Biochemist: The target is a glutaredoxin domain-containing protein from Mesangiospermae: MQIAQDLPSPIGTTAAGGAGKEPVARNMEAVFENVTHLVSGNAVVVFTLSGCCMCHVVKQLLFGLGVGPTIVELDRDASGRDIYALLLRLSGNRQPVVPAVFVGGKFLGGLETVMACHINGTLVPLLKDAGGLWL

The starting nanobody, numbered sequentially, is: EVQLVESGGGLVQTGDSLRLSCAASGSTDSIFYWAWFRQAPGKQRELVARVFFTGSIRYADFAKVRFTISRDTAKQTVYLQMSSLRPEDTAVYYCAVGELTGTYWGQGTQVTVSS

This is the structural model for those sequences.
């Protein structure tokens, strides 16, 4: 009797979508697959917003190290809202969501984590291992 | 960082039902989907069913009618209810959870369906 009612409810994203949940749910699977492909297929990927000061700092650090990351500006991407929702879930629903830095297909973190890795000497080896830094 | 433990496999007869369970522990905050895959000897691992964190469910064509995936979020457990089992369902069944950066796999549980 309880079995059908014990099935997972569509506890979808709390995204501010006026559209029906069914189209949003299918769209999110496609967005998830696209993001997975992007981060696994590029040595360094940074998700950003165009007006974000922290995002600028991360980009300048990477450029200064000789890295040309793949940059996704969410406010200028057709799937940007959906990507933001995925990144928010990845962060444990905690702000700030951007910048979100991926190296070698793995989530490294935001500005604080990237700076910590730089200061403790682990960032450059990570970049080299991923093929994002030439020597 | 996520550990998966499958259970419920075994030897059954054609037509029987079987329920597989997979308990997830560790850091589960970043899980985007829960899935069952299977692999028969000499074959590639194939999706059986996947439930996305939004609640959307996908089944392989062979599973749509006979198999049901479900979750108990309180227990962090995903189930696969298999009915009308056939010898071609014989395989190792793997629980999987997906994050943006990769997939975690269980050790697998053997299901053998005799004629």
């Amino acid at each position: 009797m309880q079995i059908a009612q014990d099935l997972p409810s569509p506890i979808g994203t709390t995204a501010a979508g006026g559209a029906g949940k069914e189209p949003v749910a299918r769209n999110m699977e496609a967005v998830f697959e696209n993001v997975t492909h992007l981060v696994s297929g590029n040595a360094v990927v940074v998700f950003t917003l165009s007006g974000c000061c922290m995002c600028h700092v991360v980009k300048q650090l990477l450029f200064g190290l000789g890295v040309g990351p793949t940059i996704v500006e969410l406010d200028r991407d057709a799937s940007g809202r959906d990507i933001y929702a995925l990144l928010l879930r990845l962060s444990g629903n905690r702000q700030p969501v951007v910048p979100a830095v991926f190296v070698g297909g793995k989530f490294l973190g935001g500005l604080e984590t990237v700076m910590a890795c730089h200061i403790n000497g682990t960032l450059v080896p990570l970049l080299k291992d991923a093929g994002g830094l030439w020597l | 960082e996520v550990q998966l433990v499958e259970s419920g496999g075994g030897l059954v007869q054609t037509g029987d039902s079987l329920r597989l369970s997979c308990a997830a522990s560790g850091s589960t905050d970043s899980i985007f989907y829960w899935a069952w895959f299977r692999q028969a000897p000499g074959k590639q691992r194939e999706l059986v069913a996947r439930v996305f964190f939004t609640g959307s469910i996908r089944y392989a064509d062979f599973a749509k009618v006979r198999f049901t995936i479900s979750r108990d979020t309180a227990k962090q457990t995903v189930y696969l209810q298999m009915s009308s089992l056939r010898p071609e369902d014989t395989a190792v069944y793997y629980c999987a959870v997906g994050e943006l950066t990769g997939t975690y796999w269980g050790q697998g549980t053997q299901v053998t369906v005799s004629s």

Structural biologist: All structures and binding effects here are computed, with nothing measured.

Biochemist: What do T54D and T101L do? Binder T54 grazes target A25 and M28, while T101 rests on target G105 and K106.

Structural biologist: Computed binding goes up, making this the baseline. The pose shifts, D54 meets target M28, and L101 contacts target T36, V39 and G105. Leucine's larger nonpolar surface probably suits that patch, though either substitution could contribute.

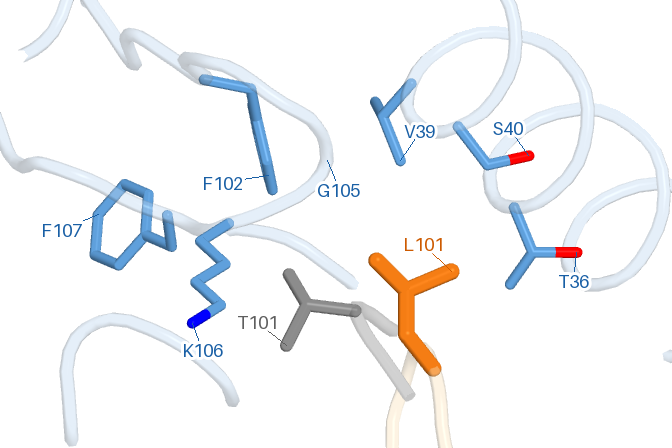
T101L near target T36, V39 and G105, with the old side chain gray, the new orange and target residues blue. Dashes in these pictures mark polar contacts in a single prediction; a bond that most other predictions lack is treated as absent in the text.

Biochemist: And D29L, S30T, F32I and R58T? Binder D29 brushes target R89, S30 has no stable partner, F32 contacts target F32, L86, R89 and L90, and R58 forms a salt bridge with target E29.

Structural biologist: This ranks better, and all four carry forward. In a shifted pose, I32 keeps target F32 and L86, while T30 takes over R89 and L90. L29 makes no lasting contact, and T58 touches target E29 without a salt bridge. Two compact side chains may cover this largely hydrophobic surface better than one ring.

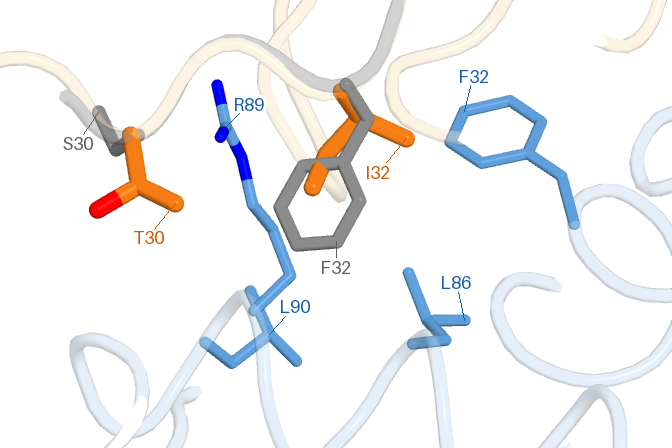
F32I and S30T beside target F32, L86, R89 and L90.

Biochemist: What about L29D, W34Y, D54T and L101T? L29 is free, W34 grazes target R89, D54 touches target M28, and L101 now lies against target T36, S40 and G105.

Structural biologist: They are expected to hurt badly. D29 gains a backbone hydrogen bond to target R89 and T54 keeps M28, but Y34 loses contact and T101 only skims target F102 and G105. Losing leucine's packing is a plausible cause, as is disturbing W34.

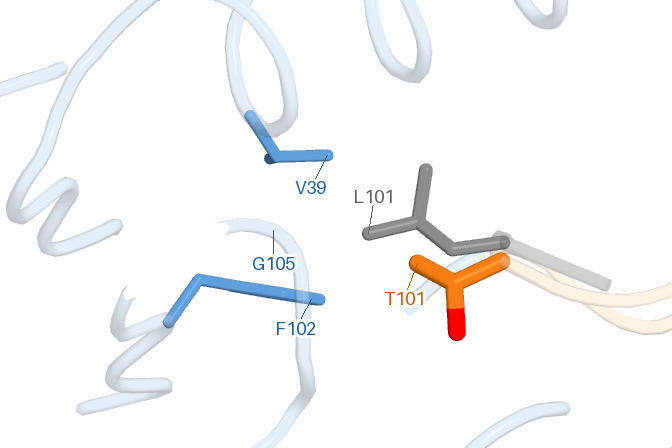
L101T near target V39, F102 and G105, with the old binder overlaid on the new pose.

Biochemist: Take I31A with T103V. I31 hydrogen-bonds to target R89 through the backbone, and T103 has no consistent contact.

Structural biologist: Computed binding goes down. A31 keeps the bond and V103 remains unengaged. The pose moves, pulling T30 off target R89 and L90, while binder T28 and L29 gain backbone bonds to R89. The lost packing may outweigh those bonds.

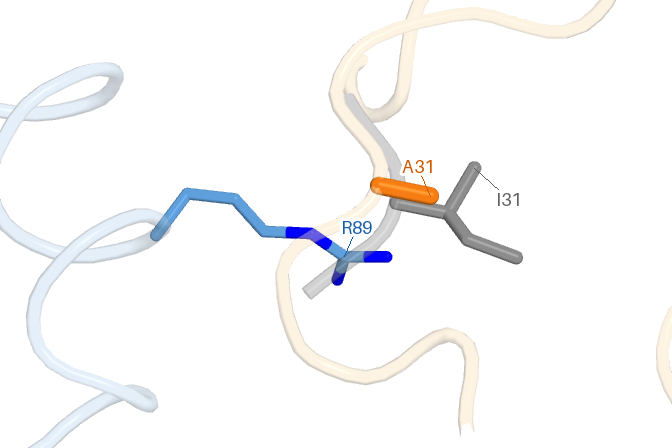
I31A beside target R89, with the old binder overlaid on the new pose.

Biochemist: Suppose we combine L29D, D54T, G102I and T103I. Of the old residues, only D54 holds a contact, with target M28.

Structural biologist: The ranking is essentially unchanged, so the baseline stays. D29 makes a backbone bond to target R89, T54 grazes M28, and neither isoleucine engages the target. Since L29D and D54T are tolerated here, their earlier companions, L101T and W34Y, look more suspect.

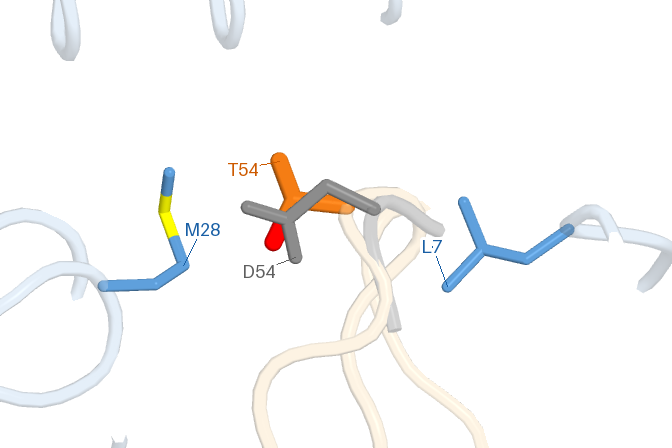
D54T near target L7 and M28, with the old binder overlaid on the new pose.

Biochemist: How about I31A with G102I, changing the residue bonded to target R89 and a glycine with no partner?

Structural biologist: It ranks level with the baseline. A31 retains the backbone bond, I102 finds no steady contact, and T30 loses target R89 but keeps L90. So I31A need not be costly: its earlier setback may reflect T103V, or G102I may compensate here.

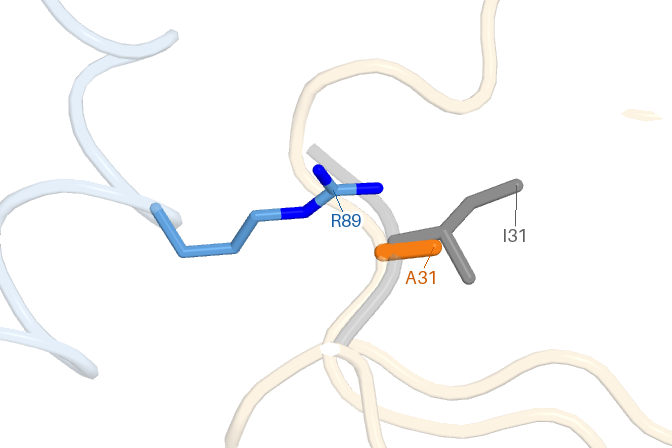
I31A and target R89, with the old binder overlaid on the new pose.

Biochemist: What follows from I31K, F52Y, D54Y and L100G? I31 bonds to target R89, F52 covers target M28, E29 and F32, D54 touches M28, and L100 contacts target F32, T36, L90 and F102.

Structural biologist: Computed binding falls sharply, and no reliable pose emerges. Glycine would remove a central hydrophobic anchor, and lysine could repel target R89, but the four effects cannot be separated.

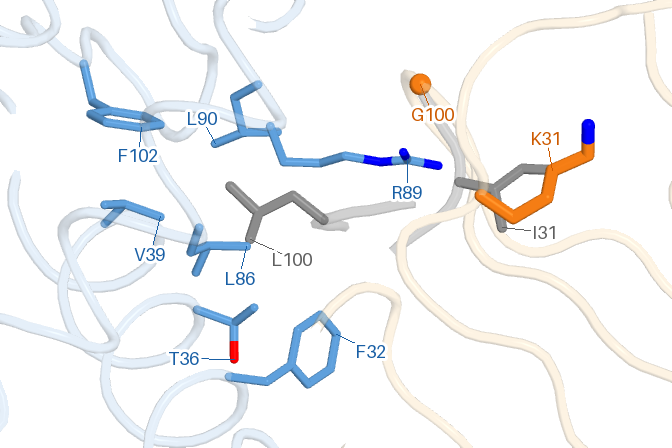
L100G and I31K on the baseline pose, near target F32, T36, R89 and L90.

Biochemist: Consider Y33S, S56T, E99L and L101Y. Y33 leans on target F32, S56 and E99 skim target M28 and F32 respectively, and L101 meets target T36, S40 and G105.

Structural biologist: That ranks far worse, leaving the binder's placement uncertain. Serine would give up aromatic packing on target F32, and tyrosine may be too bulky beside target G105.

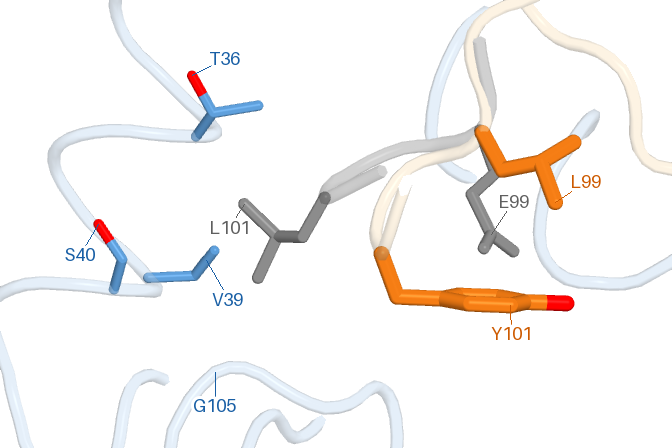
L101Y and E99L on the baseline pose, near target T36, V39, S40 and G105.

Biochemist: And F52R with F53L? F52 sits on target M28, E29 and F32, and F53 on target M28, A85, L86 and R89.

Structural biologist: The pair is expected to hurt greatly, and the complex cannot be modelled with confidence. Arginine might pair with target E29, but both flat rings are gone from a surface that seems to suit them.

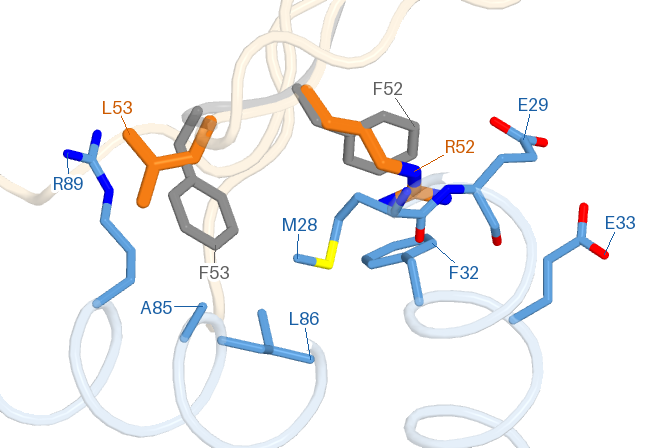
F53L and F52R on the baseline pose, near target M28, E29, F32 and L86.

Biochemist: What of L29D, I31S, D54T and G102I? L29 and G102 are unengaged, I31 bonds to target R89, and D54 touches target M28.

Structural biologist: Computed binding hardly moves, and the baseline stands. D29 and S31 make backbone bonds to target R89, T54 brushes M28, and I102 stays free. A backbone bond needs no particular side chain, which may explain why serine and alanine can serve at 31.

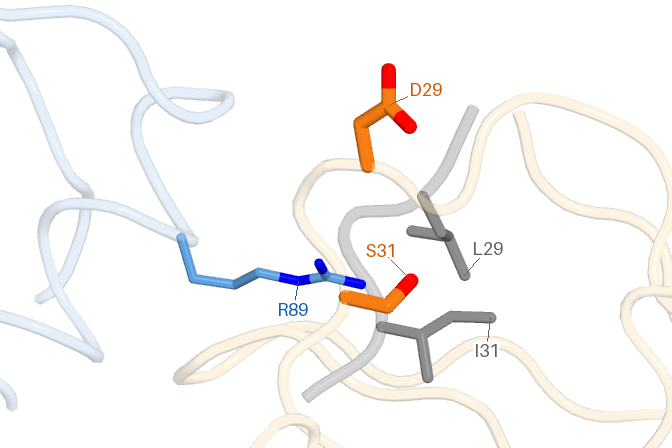
I31S and L29D beside target R89.

Biochemist: How do F52K and S56A fare? F52 spans target M28, E29 and F32, whereas S56 only grazes M28.

Structural biologist: They rank much worse, with no dependable pose. Given how little S56 touches, the likelier cause is a charged, flexible lysine replacing a ring against target methionine and phenylalanine.

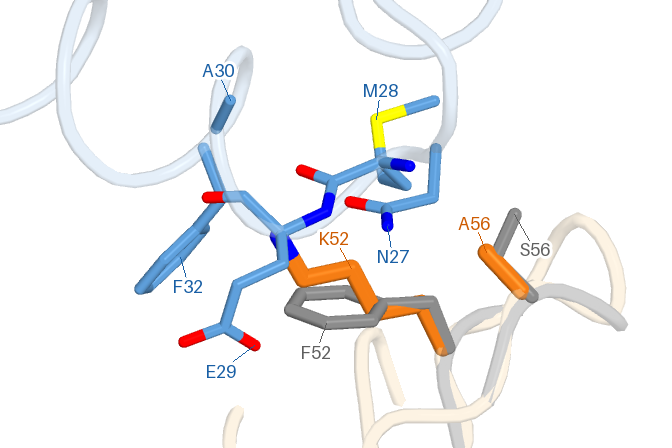
F52K and S56A on the baseline pose, near target M28, E29 and F32.

Biochemist: Then F53D and T58Y? F53 nestles among target M28, A85, L86 and R89, and T58 touches target E29.

Structural biologist: Computed binding drops steeply, and the docking becomes uncertain. Even with target R89 nearby, burying aspartate among nonpolar side chains is probably costly. Y58 could also crowd the interface.

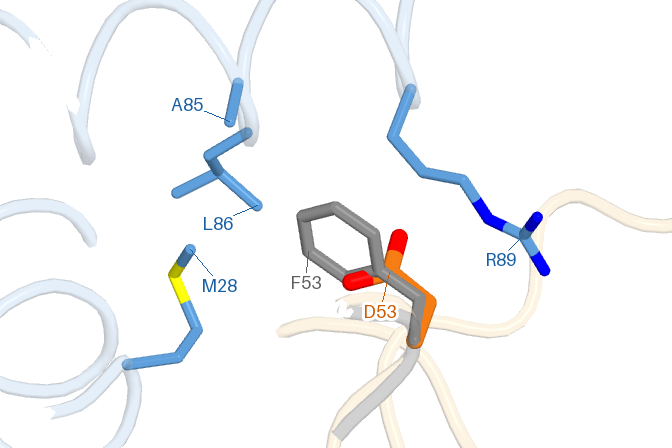
F53D on the baseline pose, near target M28, A85, L86 and R89.

Biochemist: What happens with T30D and F52W? T30 lies against target R89 and L90, and F52 against target M28, E29 and F32.

Structural biologist: This is expected to hurt. W52 keeps all three contacts and adds a hydrogen bond to target E29, but D54 loses M28, and D30 merely grazes target L90. Aspartate's poorer packing or tryptophan's bulk could be responsible.

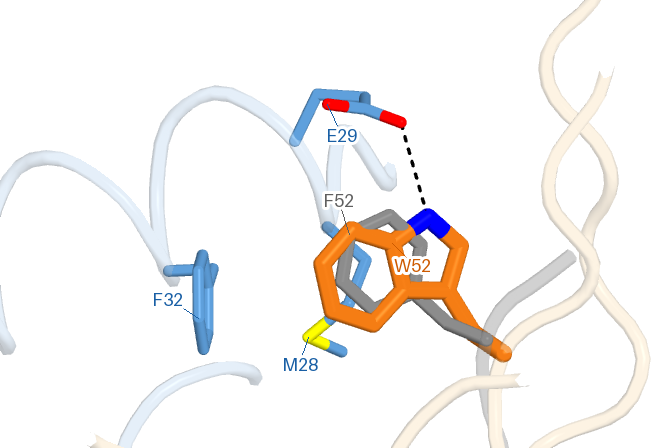
F52W beside target M28, E29 and F32.

Biochemist: And I31Y, I32M, S56W and L100Y? I31 bonds to target R89, I32 touches target F32 and L86, S56 skims target M28, and L100 contacts target F32, T36, L90 and F102.

Structural biologist: The design ranks far below the baseline, without a trustworthy pose. Three new aromatic side chains may overfill the interface, particularly at the already enclosed position 100.

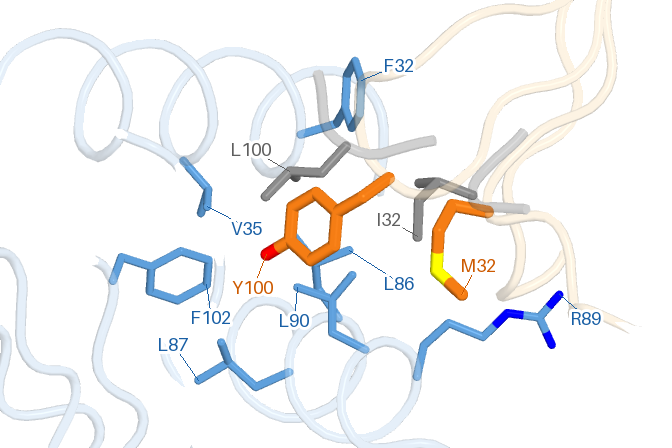
L100Y and I32M on the baseline pose, near target F32, L86, L90 and F102.

Biochemist: What about I32L with F53L? Both old residues touch target L86; I32 also meets target F32, and F53 target M28, A85 and R89.

Structural biologist: Computed binding goes down heavily, and no convincing pose forms. Both positions remain hydrophobic, so shape probably matters too. Each design that replaces F53 fares poorly, though none changes it alone.

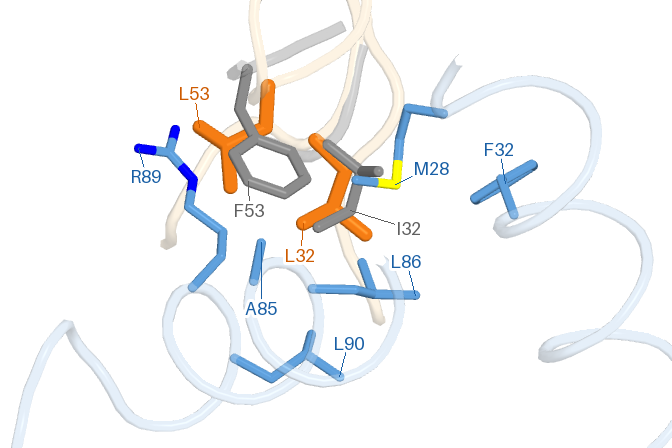
F53L and I32L on the baseline pose, near target M28, F32, L86 and R89.

Biochemist: Which design is best overall?

Structural biologist: The one carrying D29L, S30T, F32I, T54D, R58T and T101L. It ranks far better than the start, with a moderately confident predicted interface. Its sequence is: EVQLVESGGGLVQTGDSLRLSCAASGSTLTIIYWAWFRQAPGKQRELVARVFFDGSITYADFAKVRFTISRDTAKQTVYLQMSSLRPEDTAVYYCAVGELLGTYWGQGTQVTVSS

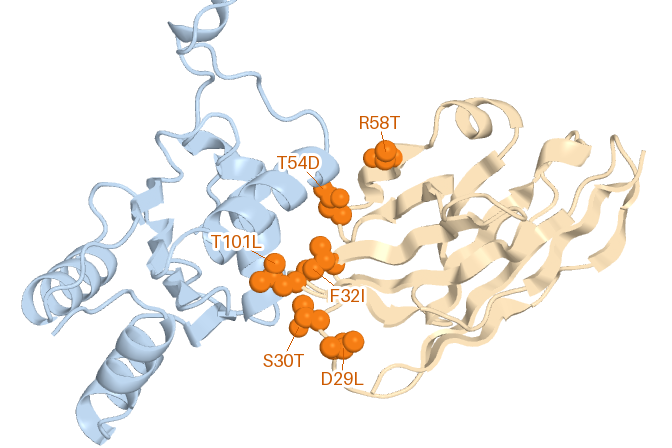
The final complex, with the target pale blue, the binder pale orange and side chains differing from the start as orange spheres.

Biochemist: So what does this target want?

Structural biologist: The predictions favor close nonpolar packing on its helices, although no substitution is assessed alone. In CDR2, they favor phenylalanines at 52 and 53, covering target M28, F32, A85 and L86, with binder R50 pairing with target E29. In CDR1, compact T30 and I32 meet target R89, L90, F32 and L86, while Y33 rests on target F32. In CDR3, leucines at 100 and 101 reach target F32, T36, L90, F102 and G105.

Binder positions 29, 54 and 102 look more forgiving, and 31 can be small while keeping its backbone bond. The predictions disfavor designs with charges at 52 or 53, leucine at 53, or much smaller or bulkier residues at 100 and 101, and they show no clear reward for extra hydrogen bonds that come at the expense of packing.